# Substitutions in a minibinder against a Saprospiraceae four-helix bundle

A tryptophan, the largest of the side chains, lay beside a phenylalanine in the binding site of this target, a four helix bundle protein from a Saprospiraceae bacterium. Charged residues flanked the aromatic pair, and a 94-residue minibinder met the surface with two helices. All structures and binding outcomes here were computed, and none was measured.

Target sequence: MTLESVNENPVLRHTFEFALLVDAYTAHLYELRRYDLARQLFRSGTSIGANVFEAQHPESRQDFVHKMKIAAKEAAETNFWLLICQHRPGYPPCDHLIAKLDEINRLLSAIISSSKKAKPD

Starting binder: MSTEGLSLEEKRKKLAEASKESLKLAEEASEKMEELQQDAGKRFLEASSKGDVEEEDRVLKELFKKSDKAHEKFDKYHRENVLKLKKEILEMLQ

Predicted complex (target, then binder):
């Protein structure tokens, strides 16, 4: 998989970009000595793209849909961690991560919905 | 899972089986996390409304431990079964 192919696919591009934003943000959390929150956010936030990228070589349509559903659940978990960061004073601004995650959620929802509609009656 | 000496075809069959189990475990972890987040979220916001930073920290510390436990089975299975087999298959194709 090339950087050009990632850039041409919105869900690949957005989840890759989000992983980079999460990496940078959690480095700041580490500096604030919020080790556990940084670890949780890093795991869930990077798992979104990991599942989306693994889904590009699916063993079946059901396998594809399952991996996309897991990515969506990881996005929901990531949103929870970001809300914690947003509500606590002294945390770095994370509005840009929340905005990107909203875009990812819309893409995942559309992909999952489209994949289910392809089944014949 | 022992995969030493298996053919490429046998490893691909085991990978398909392991991938199904891994997805099942991921779904179970996600369902548990949803429950944990719902409970912890309510307790966190309640503490936050009172300015009780110590209770906020207690809620989060407890959630971090429960989160680790909720993902433990999936993380171990996926690493030891799915990722291991993918690496082995890739090496055989070189």
């Amino acid at each position: 998989m090339t950087l050009e192919s990632v850039n041409e696919n919105p869900v690949l591009r957005h989840t890759f970009e989000f992983a980079l934003l999460v990496d940078a943000y959690t480095a700041h959390l580490y500096e604030l000595r919020r080790y556990d929150l940084a670890r949780q956010l890093f795991r869930s936030g990077t798992s979104i793209g990991a599942n989306v990228f693994e889904a590009q070589h699916p063993e079946s349509r059901q396998d594809f849909v399952h991996k996309m559903k897991i990515a969506a659940k990881e996005a929901a978990e990531t949103n929870f961690w970001l809300l914690i960061c947003q509500h606590r004073p002294g945390y770095p601004p994370c509005d840009h991560l929340i905005a990107k995650l909203d875009e990812i959620n819309r893409l995942l929802s559309a992909i999952i919905s489209s994949s289910k509609k392809a089944k014949p009656d | 899972m022992s995969t030493e000496g298996l053919s490429l075809e046998e490893k691909r069959k085991k990978l398909a089986e392991a991938s199904k189990e891994s997805l099942k475990l991921a779904e179970e972890a996600s369902e548990k996390m949803e429950e944990l987040q719902q409970d912890a979220g309510k307790r966190f916001l309640e503490a936050s409304s009172k300015g009780d930073v110590e209770e906020e920290d207690r809620v989060l510390k407890e959630l971090f431990k429960k989160s680790d436990k909720a993902h433990e089975k999936f993380d171990k299975y996926h690493r030891e079964n799915v990722l291991k087999l993918k690496k082995e298959i890739l090496e055989m194709l070189q």

In the starting model, binder helix 1 ran from the target's H66 past E77 to H87. On helix 2, the binder's L60, L63 and F64 covered the nonpolar patch around the target's W81, while D68 and H71 faced its R39, Q40 and R43. Each trial altered the best design so far and was compared with it. Substitutions always refer to the binder.

## Trial 1: M33H

M33H weakened predicted binding. Methionine on helix 1 had rested against the target's E77, and histidine reached both E77 and W81. The added contact did not explain the decline, though a rigid, polar ring may have fitted less well than a flexible chain. M33 stayed.

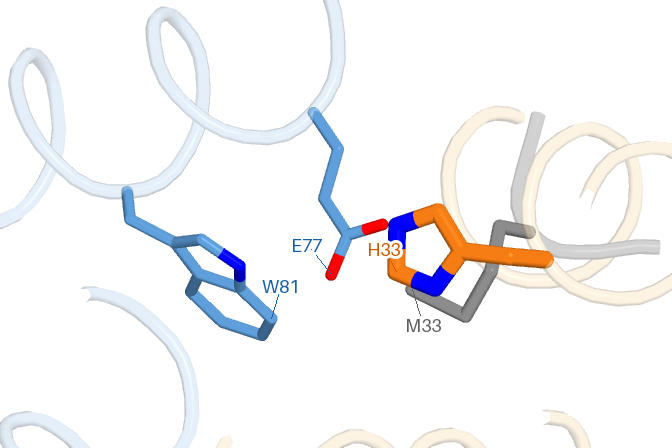
M33H beside the target's E77 and W81, with the old side chain gray, the new one orange and target residues blue. Dashes in these pictures mark polar contacts in a single prediction; the description keeps to bonds found in a majority of the models.

## Trial 2: M33G+F44I+D68L

Once M33G+F44I+D68L was in the sequence, predicted affinity was lower. Glycine lost touch with the target's E77. Isoleucine only grazed the target's I84 and H87, which phenylalanine had covered along with R88. Leucine lay against the target's R39 but could keep neither aspartate's salt bridge to it nor the hydrogen bond to Q40. Any of these losses could have mattered, and the set was dropped.

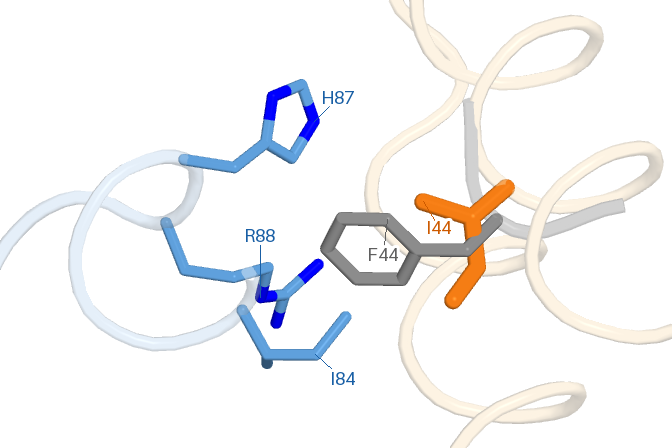
F44I with the target's I84, H87 and R88.

## Trial 3: S7T+Q37M+L45F

The binder was modified through S7T+Q37M+L45F, and its predicted affinity rose. Loop position 7 made no lasting target contact either way. Methionine, like glutamine, touched the target's E77 and F80, but offered that aromatic ring a less polar partner. Phenylalanine settled against the target's H87, which leucine had only brushed, and the binder's E27 gained a hydrogen bond to the target's H66. All three substitutions were carried forward, with individual credit unresolved.

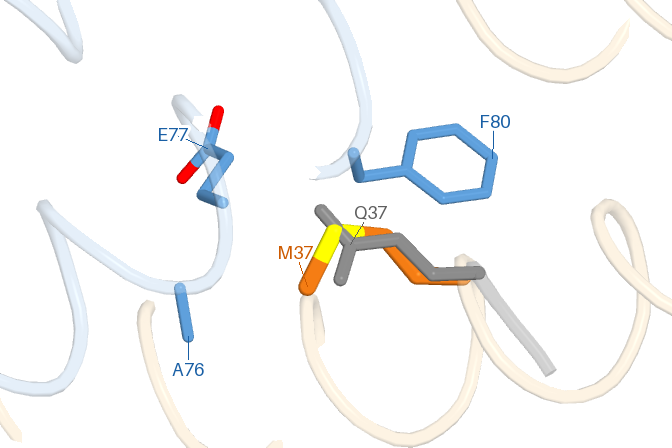
Q37M with the target's A76, E77 and F80.

## Trial 4: F64Y

F64Y left predicted binding about the same. Both rings, on helix 2, contacted the target's D36, L37, Q40 and W81, so the added hydroxyl seemed to be tolerated without contributing. F64 was retained.

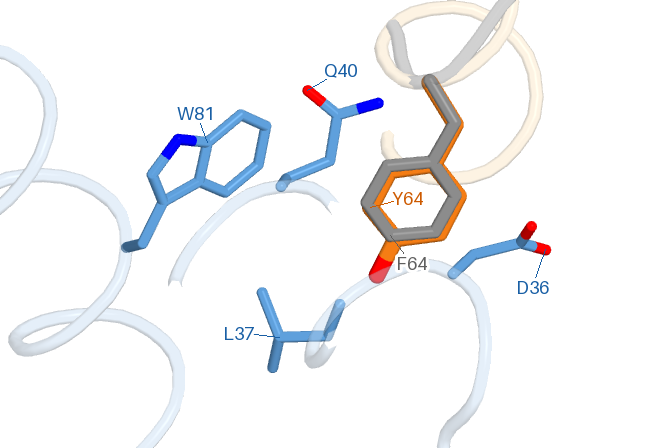
F64Y among the target's D36, L37, Q40 and W81.

## Trial 5: K86L

With K86L in place, computed affinity was lower. Lysine, late in helix 2, had formed a salt bridge with the target's E54, whereas leucine found no stable partner. Losing the charge pair probably outweighed a new contact between the binder's E34 and the target's K73. K86 stayed.

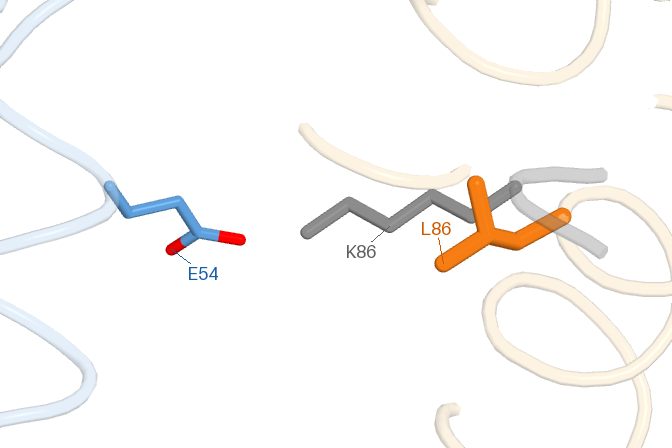
K86L near the target's E54.

## Trial 6: G41V+L63M+D68W

G41V+L63M+D68W was introduced, and modelled affinity fell. Valine pressed on the target's F80, which glycine had hardly reached, and methionine kept leucine's contacts with F80 and W81. Tryptophan leaned on the target's R39 but gave up aspartate's bonds to R39 and Q40, while the binder's E27 left the target's H66. Added packing apparently failed to repay the polar losses, and the set was discarded.

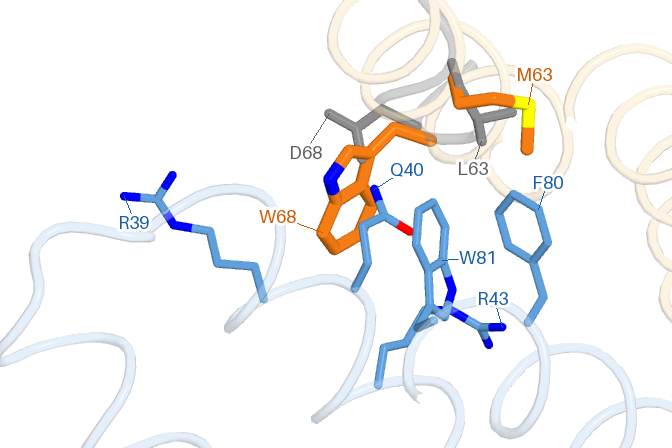
L63M and D68W with the target's R39, Q40, R43, F80 and W81.

## Trial 7: E27Y+F44L+L60A

E27Y+F44L+L60A greatly weakened predicted binding. Tyrosine lay against the target's I70 and K73, abandoning glutamate's hydrogen bond to H66. Binder residues 44 and 60 had both covered the target's I84 and R88; now leucine held only I84, and alanine scarcely reached R88. Thinning this shared patch was a plausible cause, inseparable from the change at 27. None was kept.

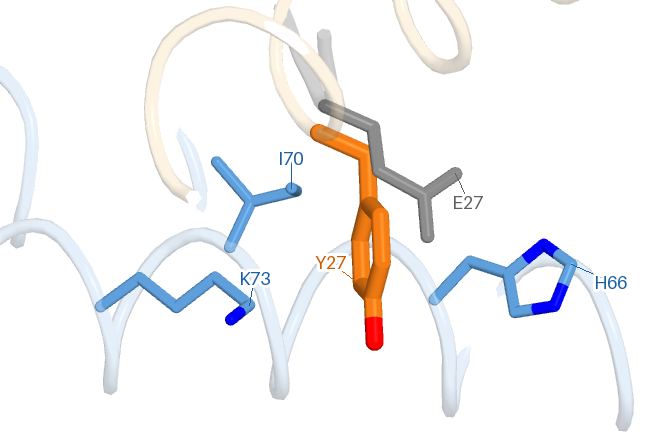
E27Y with the target's H66, I70 and K73.

## Trial 8: D68K

Once D68K was in the sequence, expected affinity was lower. The salt bridge to the target's R39 disappeared, and the hydrogen bond to Q40 dwindled to a glancing contact. Lysine also put a positive charge beside arginine. This single substitution suggested that the site favored an acid, and D68 stayed.

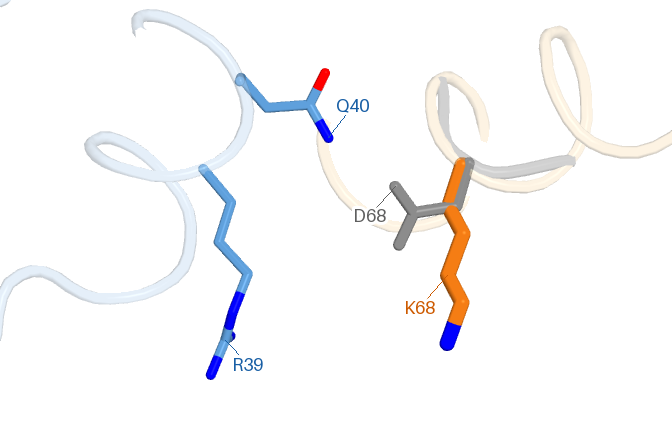
D68K facing the target's R39 and Q40.

## Trial 9: F74H

F74H was made, and predicted affinity rose. Neither side chain at this helix 2 position steadily touched the target. Elsewhere, the binder's H71 and H78 gained hydrogen bonds to the target's E77 and E54, respectively, and the binder's A26 met the target's I70. The effect was presumably indirect, perhaps a small adjustment in how the helices sat. H74 joined the best design so far.

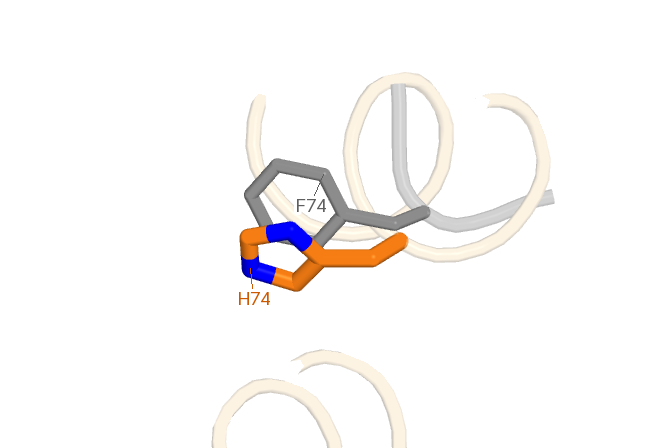
F74H, with no target residue close enough to be drawn.

## Trial 10: F45L

F45L left modelled binding essentially unchanged. Restoring the original leucine reduced packing on the target's H87 to a light touch. That ring contact evidently added little here, which hinted that the gain in trial 3 came from the other substitutions. F45 remained.

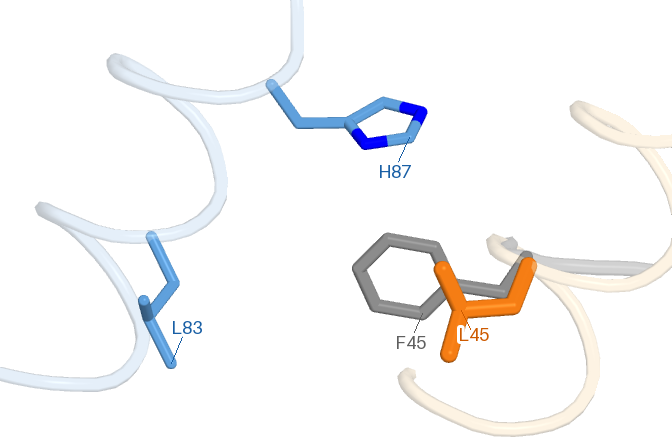
F45L beside the target's L83 and H87.

## Trial 11: E34V

With E34V in place, predicted affinity was lower. Glutamate on helix 1 had formed a salt bridge with the target's K73, which short, uncharged valine could not replace. The hydrogen bond from the binder's H78 to the target's E54 also vanished. Both losses probably contributed, and E34 stayed.

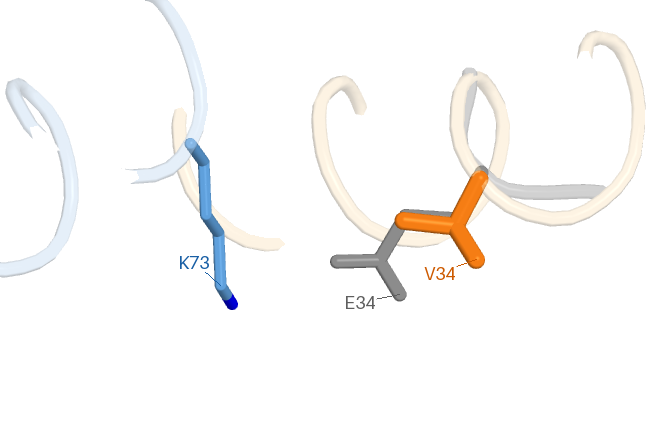
E34V near the target's K73.

## Trial 12: E56L+D68N+K86F

The binder received E56L+D68N+K86F, and its computed affinity fell sharply. Leucine lost glutamate's salt bridge to the target's R88. Asparagine kept the hydrogen bond to the target's Q40 but, being neutral, lost the bridge to R39. Phenylalanine dropped lysine's by now faint contact with the target's E54, and the binder's S48 and H78 lost hydrogen bonds to the target. Removing acids opposite arginines likely contributed, and the set was rejected.

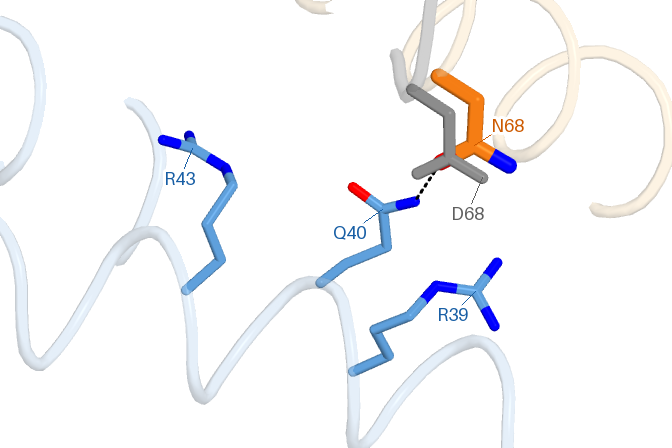
D68N with the target's R39, Q40 and R43.

## Trial 13: L23S+H71G+K86F

L23S+H71G+K86F severely weakened predicted binding. The binder shifted on the target. Serine kept leucine's contact with the target's K67 but traded H66 for a hydrogen bond to N51, and phenylalanine moved from lysine's place near the target's E54 to meet F16. Glycine erased histidine's hydrogen bonds to the target's R43 and E77. The new contacts apparently could not replace the old anchors, and nothing was kept.

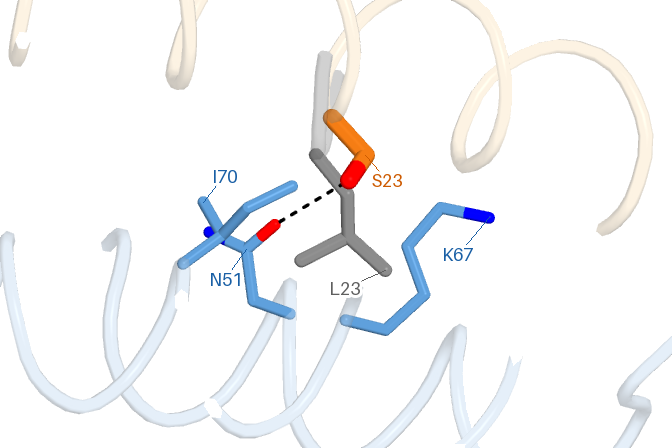
L23S with the target's N51, K67 and I70, the old binder laid onto the new pose.

## Trial 14: M37F

Once M37F was in the sequence, modelled affinity was lower. Phenylalanine kept methionine's contacts with the target's E77 and F80 and added W81. The contacts alone did not explain this, but a bulky ring may have crowded a space that a flexible chain filled comfortably. M37 stayed.

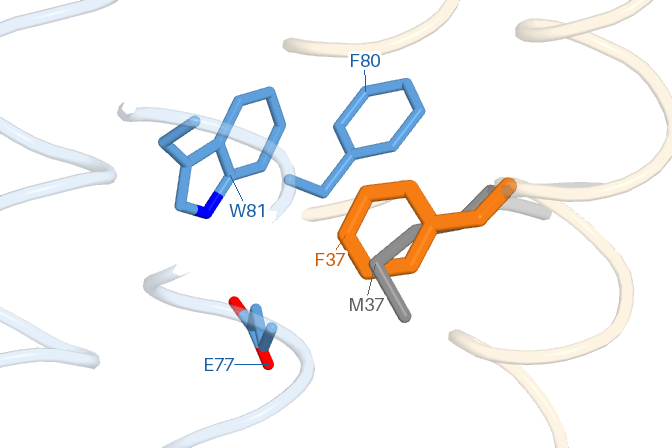
M37F against the target's E77, F80 and W81.

## Trial 15: L60F+L63F+D68Q

L60F+L63F+D68Q was introduced, and predicted affinity dropped steeply. F60 kept the target's I84 but exchanged R88 for L37, while F63 still met F80 and W81. Glutamine lost aspartate's bonds to the target's R39 and Q40. The binder's F44 and F45 also left the target's I84 and H87, respectively, suggesting that the larger rings disturbed neighboring packing. Crowding and charge loss could not be separated, and the set was dropped.

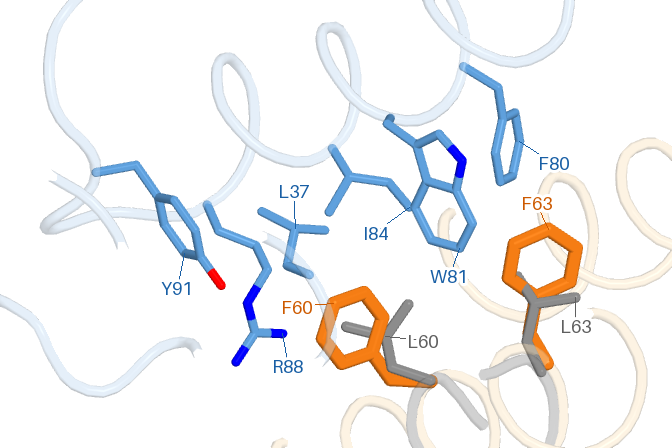
L60F and L63F with the target's L37, F80, W81, I84 and R88.

## Trial 16: L60I

L60I weakened predicted binding. Both isomers contacted the target's I84 and R88, although the binder's distant H78 lost its hydrogen bond to the target's E54. The local contacts gave no explanation; isoleucine's branch near the backbone may have suited the helix or the fit less well. L60 stayed.

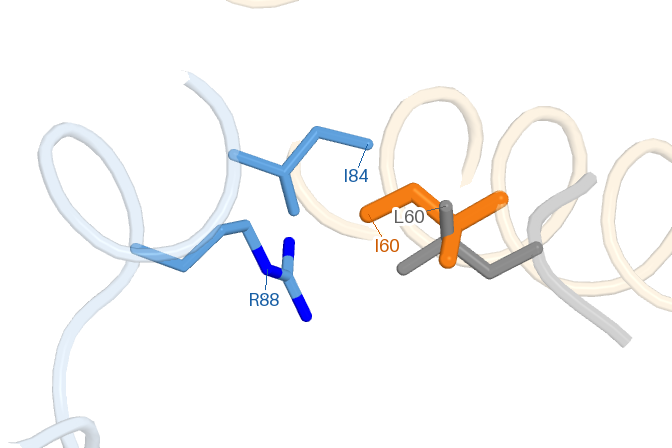
L60I with the target's I84 and R88.

## Trial 17: L23F+H71F+H78Y

With L23F+H71F+H78Y in place, expected affinity was far lower. F23 added the target's I70 to leucine's contacts with H66 and K67, while the binder's A26 lost I70. F71 still lay against the target's R43 but could not hydrogen-bond to it or E77, and Y78 lost histidine's bond to the target's E54. Rings without histidine's nitrogens seemed poor replacements, though no substitution was isolated. None was kept.

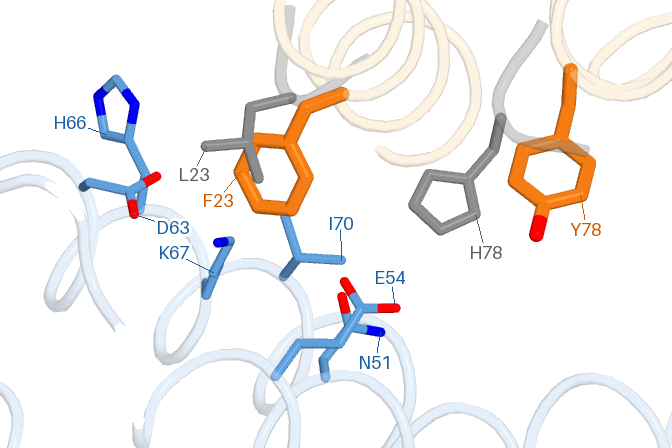
L23F and H78Y with the target's N51, E54, H66, K67 and I70.

## Trial 18: H71Q

H71Q was made, and predicted affinity fell sharply. Glutamine preserved the packing and hydrogen bond with the target's R43 but lost the bond to E77. Histidine's ring can donate and accept hydrogen bonds in a fixed geometry, and probably linked these opposite charges in a way that glutamine, glycine and phenylalanine did not. H71 stayed.

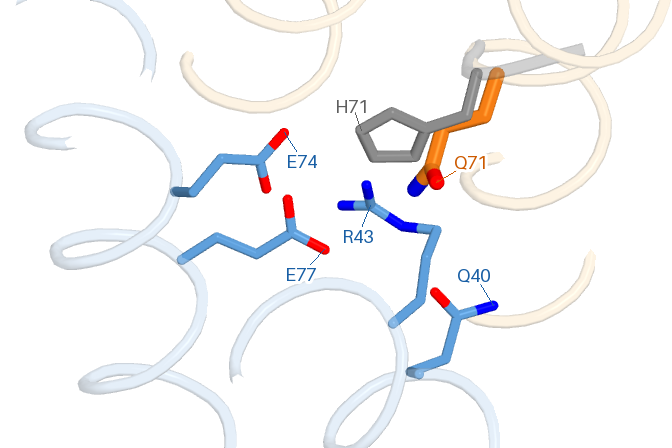
H71Q among the target's Q40, R43, E74 and E77.

## The final design

The overall best came from trial 9 and carried S7T+Q37M+L45F+F74H. It was predicted to bind far better than the start, with a confidently modelled interface.

Final binder: MSTEGLTLEEKRKKLAEASKESLKLAEEASEKMEELMQDAGKRFFEASSKGDVEEEDRVLKELFKKSDKAHEKHDKYHRENVLKLKKEILEMLQ

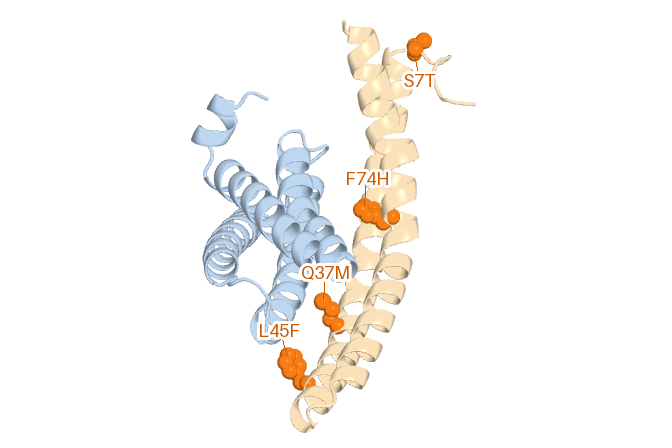
The final complex, with the target pale blue, the binder pale orange and side chains that differ from the start as orange spheres.

## What this target wants from a binder

The predictions favored closely fitted nonpolar side chains around the target's F80, W81 and I84: methionine at binder positions 33 and 37, leucine at 60, and phenylalanine or tyrosine at 64. F44 and L63 completed this patch, although they were changed only in combinations. Position 45 accepted leucine or phenylalanine.

Around that patch, the predictions favored matched polar partners. Histidine at binder position 71, between the target's R43 and E77, was the most sensitive residue tested alone. The binder's D68, E34 and K86 suited the target's R39, K73 and E54, respectively. With less direct support, so did the binder's E56 at R88, E27 at H66 and H78 at E54. Histidine was preferred to phenylalanine at binder position 74, despite making no steady target contact.

The predictions disfavored removing or reversing these charges, replacing H71, reshaping L60, and putting rings at 33 or 37, even when those rings touched more of the target.